A binder for this site on a bacterial DUF416 family protein has to cover aromatic and other nonpolar side chains while accommodating nearby glutamates and stretches of loop backbone. Burying greasy surface is generally favorable, but polar groups that lose their water need new partners.

Target sequence: MFGDKFYKRLAELQPWQQTVYTLALAERMYPNYALFSQASGFGDAKAFRHALDQMWNYLTVKGSRVNLGAILEAFEVYIPEPGKFESYGAYPALDACVALGCAYNSVICRVGEEANDASHASVGTVAGFIEMLEERDLTDEELYEHEYMEAELEFQVELLKRVAHERDSDRILAIRTFAAQDGVSNIGISLEE

Starting design, a 63-residue minibinder: MRYSSRSLREFAERFRALRAELLAAGLDFSRLDVALAVFVLGPEDLTVDAAASVRRRFRLRRR

This is the structural model for those sequences.
Amino acid sequence: MFGDKFYKRLAELQPWQQTVYTLALAERMYPNYALFSQASGFGDAKAFRHALDQMWNYLTVKGSRVNLGAILEAFEVYIPEPGKFESYGAYPALDACVALGCAYNSVICRVGEEANDASHASVGTVAGFIEMLEERDLTDEELYEHEYMEAELEFQVELLKRVAHERDSDRILAIRTFAAQDGVSNIGISLEE
Amino acid sequence: MRYSSRSLREFAERFRALRAELLAAGLDFSRLDVALAVFVLGPEDLTVDAAASVRRRFRLRRR
């Protein structure tokens, strides 16, 4: 997967850039959570969507008053514990929630590892999906060479390029559109009509 | 964030078993179609008919 150089570059982003990067990953993984929620009857895909939209609004609307702490706290009841579910989907759904939480915490707590943690969550979802498809555990080298991992790493490299600019609301909204990938997640989940 | 090996092995086993049943039934499911069924369905619901229904309702896309 990515090496130390890439993660050093993420850590050098300004705080708002790390927030955009992290939120974009949560946006990309939203269909995983939404499908899991629909299939299991657990959680609330609308609450996840709302949490994403409120953070995009926070980043792009001057003078917006958004209580991010209250939104994150209210969402916590909708985070799955995968061991309590029988289907595979609970694991990608948890990772989506991790990315969403990282986006919120990058503003609330600002520990400085939130973009790094969200990046690992997204890569982890893709890695687990590949191992299911290949019906075995794979080495890091085998995972790195897989077409699904290649697509994930290319997405994150392009995302990094897009966030590494001056702060501009139109640019951030364009990143939101890019992150959505026409509604197709990091493992190919789509909630089409 | 890598999942535990025990959890992945269980899902890989379900993937393999369903794929074998679909081949035996003469149904042409891609590996992604099988993965989608395993994503959505628990082990008690993981049947050929349920997998076909899942494929009709949802689609995986590649980049």

All structures and outcomes here are computed, and no affinity is measured. Each step makes one change to the binder and compares it with the baseline, the best design so far. Initially, the binder's first helix faces target residues including Tyr91 and Glu135, its second reaches Tyr88 and Phe129, and its C-terminal loop runs along target Gly188 to Ser190.

## Step 1: Leu32

Is the predicted effect of tyrosine in place of Leu32 on affinity positive, negative, or null?

Result: Null, so the baseline stays. In the second helix, leucine rests against target Phe129, Leu133 and Tyr148. Tyrosine gives up Leu133 but hydrogen bonds to the backbone of target Ile187 and Gly188, while binder Arg61 loses its own bond to Gly188. Gains and losses may cancel.

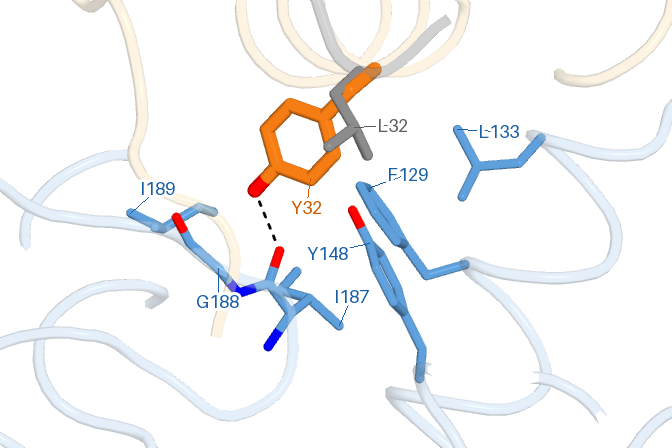
Tyrosine (orange) in place of Leu32 (gray), with target residues in blue, including Phe129, Tyr148, Ile187 and Gly188. The close-ups each come from a single predicted structure, whose polar contacts are dashed; only those that persist from model to model count as bonds in the text.

## Step 2: Val38

Where does tyrosine in place of Val38 stand against the baseline in predicted binding?

Result: Far behind, and it is dropped. This second-helix valine touches target Met132 and makes a backbone hydrogen bond with target Tyr88. The variant cannot be placed reliably on the target, so its contacts are unknown. A large ring may not fit where the backbones come so close.

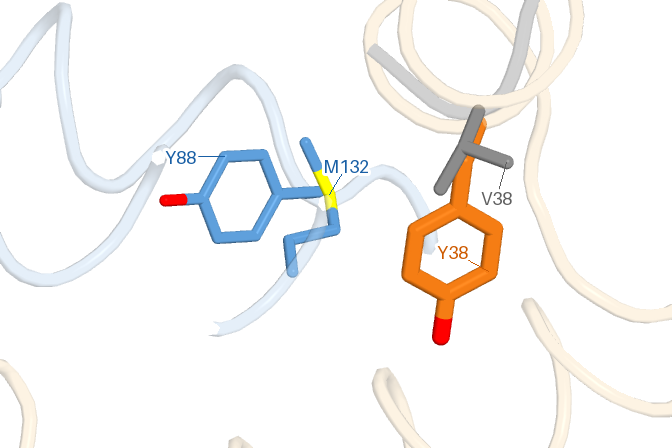
Tyrosine in place of Val38, with target Tyr88 and Met132.

## Step 3: Leu60

Can tyrosine in place of Leu60 be expected to benefit binding?

Result: No, it is inconsequential, and leucine stays. From the C-terminal loop, leucine contacts target Gly188 and Ile189. Tyrosine keeps both, reaches Phe129 and adds a backbone hydrogen bond with Ser190. Losses elsewhere, including binder Phe39's contact with target Ile187, may offset this.

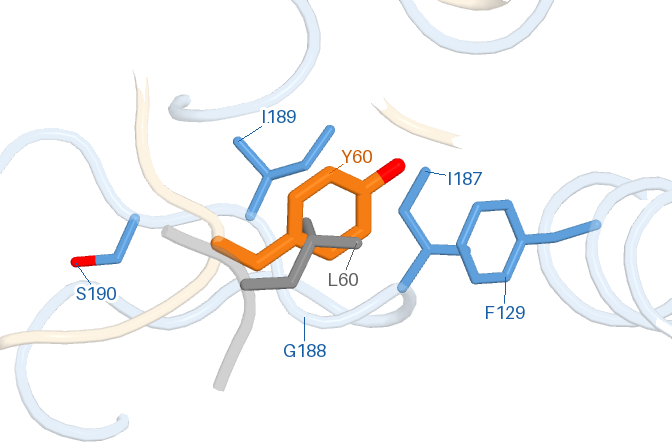
Tyrosine in place of Leu60, with target Phe129, Gly188, Ile189 and Ser190.

## Step 4: Arg2

Is lysine in place of Arg2 predicted to have a positive, negative, or null effect?

Result: Null, and it is not kept. In the N-terminal loop, arginine forms salt bridges with target Glu131 and Asp140. Lysine retains the charge but finds no lasting partner, suggesting that these bridges contribute little.

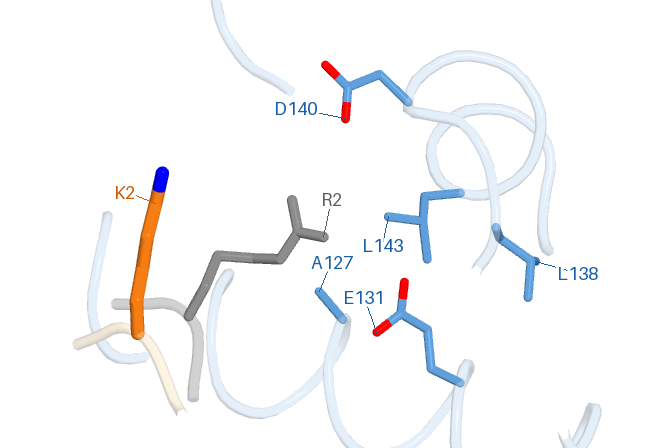
Lysine in place of Arg2, with target Glu131 and Asp140.

## Step 5: Arg63

Where does phenylalanine in place of Arg63 stand in predicted binding?

Result: Ahead, and it becomes the baseline. The arginine at the binder's C-terminus holds on to nothing, whereas phenylalanine settles against target Ala151, Val184 and Asn186. Its ring probably gives the tail an anchor by covering a largely nonpolar patch. Binder Met1 also gains packing against target His120.

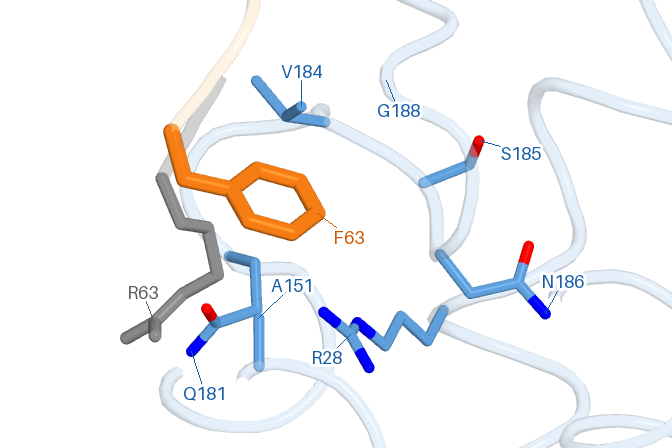
Phenylalanine in place of Arg63, with target Ala151, Val184 and Asn186.

## Step 6: Gly42

Can proline in place of Gly42 be regarded as beneficial for modelled binding?

Result: No, it is detrimental, so glycine stays. In the loop after the second helix, either residue only grazes target Glu86 and Ser87. However, binder Phe39 loses its backbone hydrogen bond to Ser87. Proline's rigid ring may prevent a conformation that glycine allows.

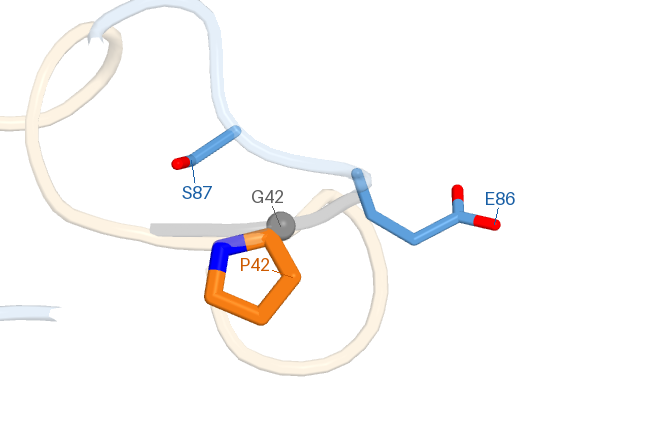
Proline in place of Gly42, with target Glu86 and Ser87.

## Step 7: Leu32

Is the computed effect of glutamate in place of Leu32 positive, negative, or null?

Result: Null, leaving the baseline unchanged. Leucine's packing against target Phe129, Leu133 and Tyr148 disappears, and the new negative charge lies near target Glu147. Both look unfavorable, so the contacts do not explain the outcome. Taken with step 1, this position appears tolerant.

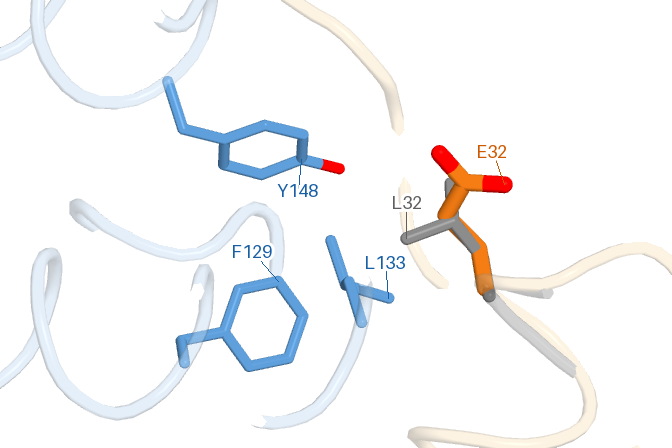
Glutamate in place of Leu32, with target Phe129, Leu133 and Tyr148.

## Step 8: Arg31

How does tyrosine in place of Arg31 compare with the baseline in predicted binding?

Result: It falls far behind and is discarded. In the baseline, this second-helix arginine hydrogen bonds to the backbone of target Leu133 and pairs with Glu134. Tyrosine merely brushes Leu133, and binder Arg16 also loses its hydrogen bond and salt bridge to target Glu135. This acidic edge seems to need a long, positively charged partner.

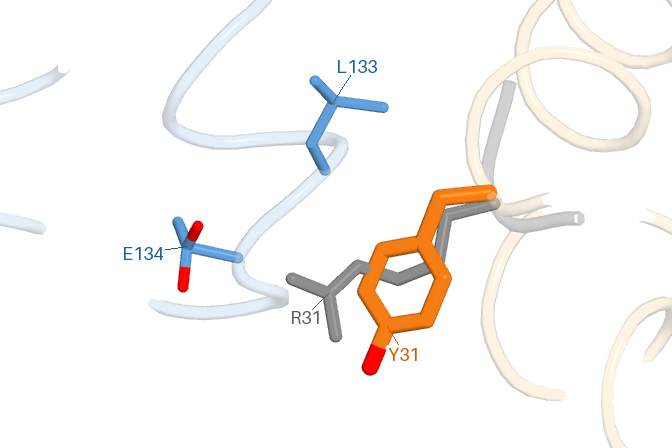
Tyrosine in place of Arg31, with target Leu133 and Glu134.

## Step 9: Leu36

Can aspartate in place of Leu36 be expected to help the binder engage the target?

Result: No, it is strongly detrimental and is left behind. This second-helix leucine makes only glancing contact with target Leu35, yet the variant yields no trustworthy arrangement of the complex. Aspartate might weaken the helix or bring charge into nonpolar surroundings.

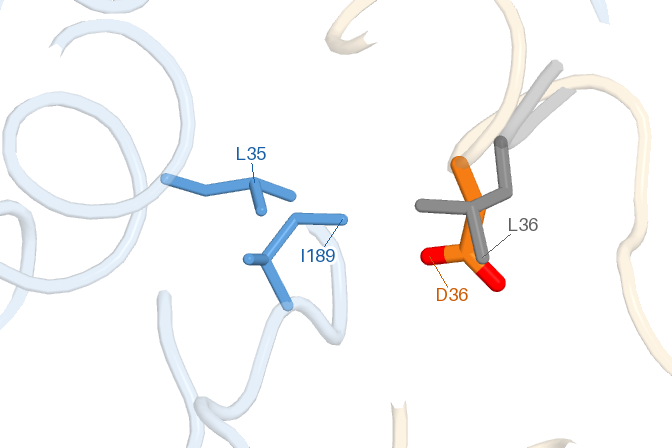
Aspartate in place of Leu36, with target Leu35 and Ile189.

## Step 10: Arg62

Is the predicted effect of isoleucine in place of Arg62 positive, negative, or null?

Result: Null, so arginine stays. Both side chains only skim target Tyr148 from the C-terminal loop. A nonpolar group presumably gains little when it covers so little of the target.

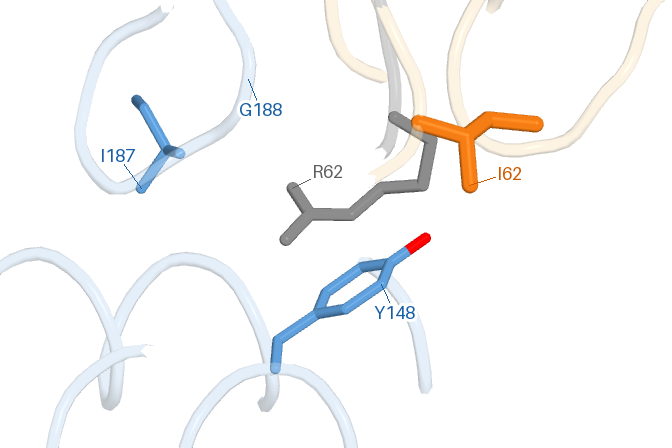
Isoleucine in place of Arg62, with target Tyr148, Ile187 and Gly188.

## Step 11: Arg62

Where does lysine in place of Arg62 stand in modelled binding?

Result: Level with the baseline, which remains. Lysine loses even arginine's faint contact with target Tyr148. Since neither keeping nor removing the charge matters, this side chain probably does little at the interface.

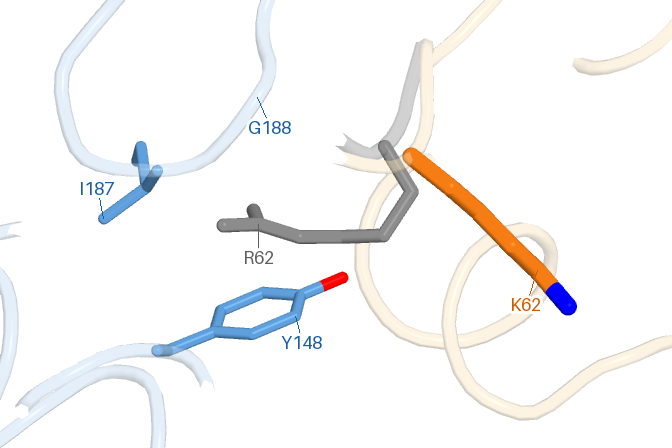
Lysine in place of Arg62, with target Tyr148, Ile187 and Gly188.

## Step 12: Leu36

Can tyrosine in place of Leu36 be regarded as beneficial for predicted binding?

Result: No, it is strongly detrimental, and leucine stays. Where leucine hardly meets the target, tyrosine presses against Phe129 and Ile189 and hydrogen bonds to the Ile187 backbone. These additions do not explain the decline. Since aspartate also fares badly, leucine may support the binder's own shape.

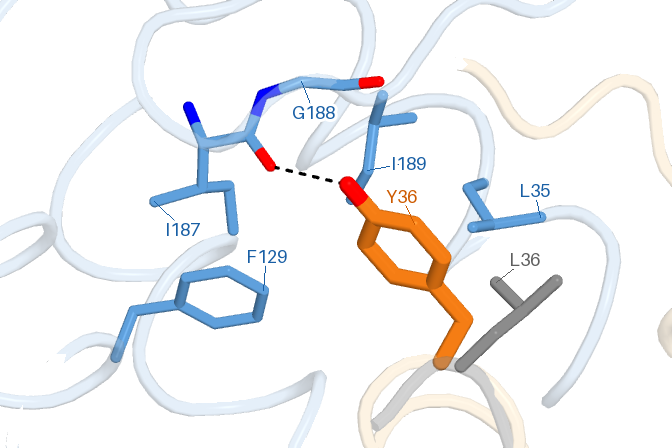
Tyrosine in place of Leu36, with target Phe129, Ile187 and Ile189.

## Step 13: Ala35

Is serine in place of Ala35 expected to have a positive, negative, or null effect on affinity?

Result: Negative, and it is not kept. Both residues sit against target Phe129 from the second helix, though with serine, binder Arg16 stops packing against target Glu135. The hydroxyl gains no hydrogen bond to the target and may be costly to bury beside an aromatic ring.

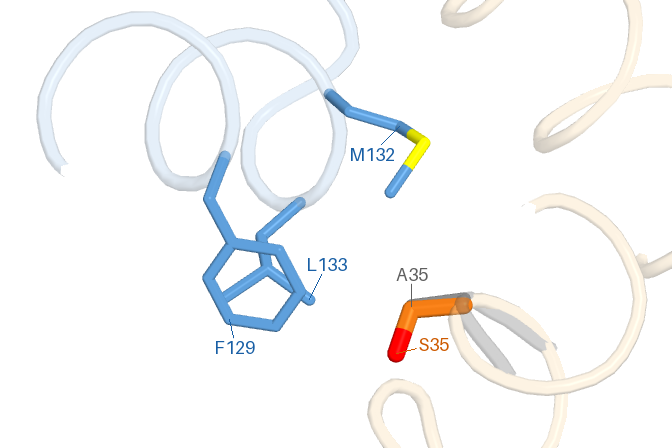
Serine in place of Ala35, with target Phe129, Met132 and Leu133.

## Step 14: Ala35

Where does leucine in place of Ala35 stand in predicted binding?

Result: Far behind, so alanine stays. Leucine reaches beyond target Phe129 to Tyr88, Met132 and Leu133. Meanwhile, binder Phe15 loses contact with Leu133, and binder Arg16 loses its salt bridge to target Glu135. The added bulk probably displaces neighbors. Together with serine, this suggests a space suited to something both small and nonpolar.

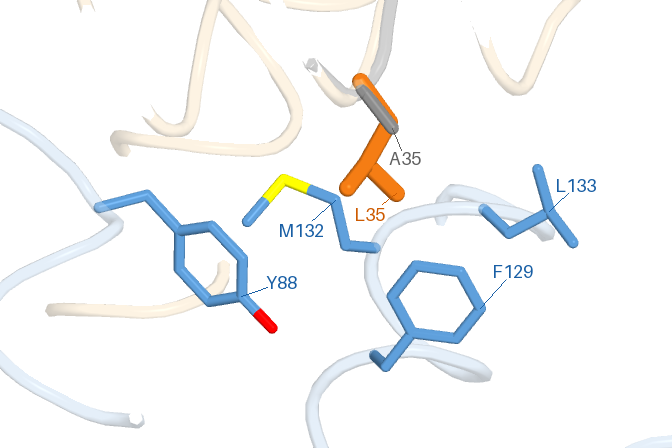
Leucine in place of Ala35, with target Tyr88, Phe129, Met132 and Leu133.

## Step 15: Phe15

Can histidine in place of Phe15 be expected to benefit binding?

Result: Yes, and it joins Phe63 in the baseline. In the first helix, phenylalanine lies against target Met132, Leu133 and Glu135. Histidine preserves this packing and adds a hydrogen bond to Glu135, while binder Phe11 gains contact with Met132. A polar ring likely suits this boundary between nonpolar and acidic surface.

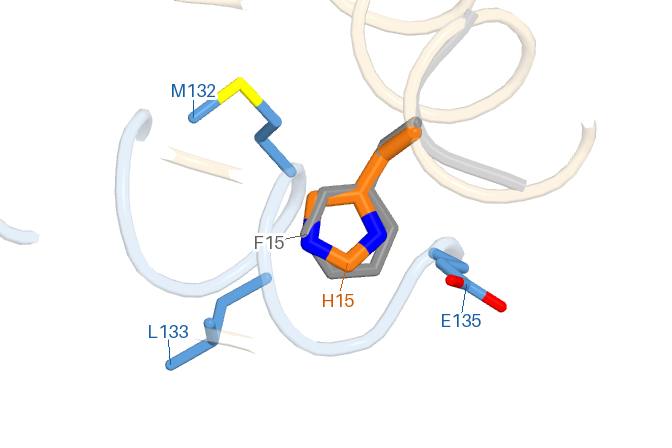
Histidine in place of Phe15, with target Met132, Leu133 and Glu135.

## Step 16: Leu60

Is the predicted effect of isoleucine in place of Leu60 positive, negative, or null?

Result: Positive, and it is carried forward. Isoleucine keeps leucine's contacts with target Gly188 and Ile189 and adds Phe129. Tyrosine also reaches Phe129 without benefit, so that contact alone is an unlikely explanation. Isoleucine's branching near the backbone may seat the loop better: binder Arg59 now packs against target Ser190, though it loses a hydrogen bond to target Glu193, and binder Phe63 trades target Ile187 for Gly188.

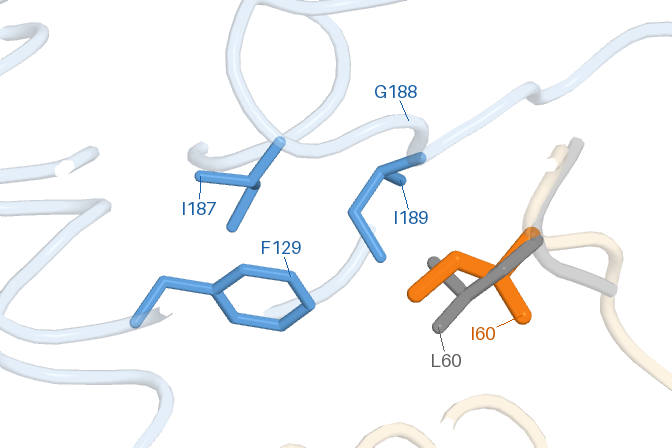
Isoleucine in place of Leu60, with target Phe129, Gly188 and Ile189.

## The resulting design

The best design combines His15, Ile60 and Phe63. It is predicted to bind far better than the start, with a confidently modelled interface.

Final sequence: MRYSSRSLREFAERHRALRAELLAAGLDFSRLDVALAVFVLGPEDLTVDAAASVRRRFRIRRF

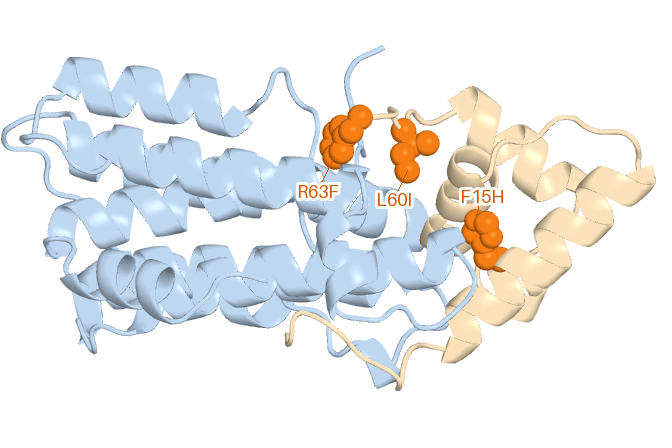
The final complex, with the target pale blue, the binder pale orange and the changed side chains as orange spheres.

## What this target wants

At the center, the predictions favor a closely fitting second helix on the binder, with small, nonpolar Ala35 against target Phe129, compact Val38 against Met132, and leucine retained at position 36. Binder Phe39 nestles among target Leu35, Phe36, Tyr88 and Pro92, and binder Phe11 meets Tyr88 and Tyr91, although neither is varied here.

Along target Leu133 to Glu135, the predictions favor hydrogen bond donors and positive charge, supplied by binder His15 and Arg31. In the binder's tail, they favor branched, nonpolar Ile60 against target Ile189 and aromatic Phe63 near Ala151 and Val184. Binder positions 2, 32 and 62 tolerate the changes tried.

The predictions argue against bulky side chains at binder positions 35 and 38, serine at 35, aspartate or tyrosine at 36, tyrosine at 31 and proline at 42. They tend to favor added contacts that leave the neighboring fit and hydrogen bonds largely intact.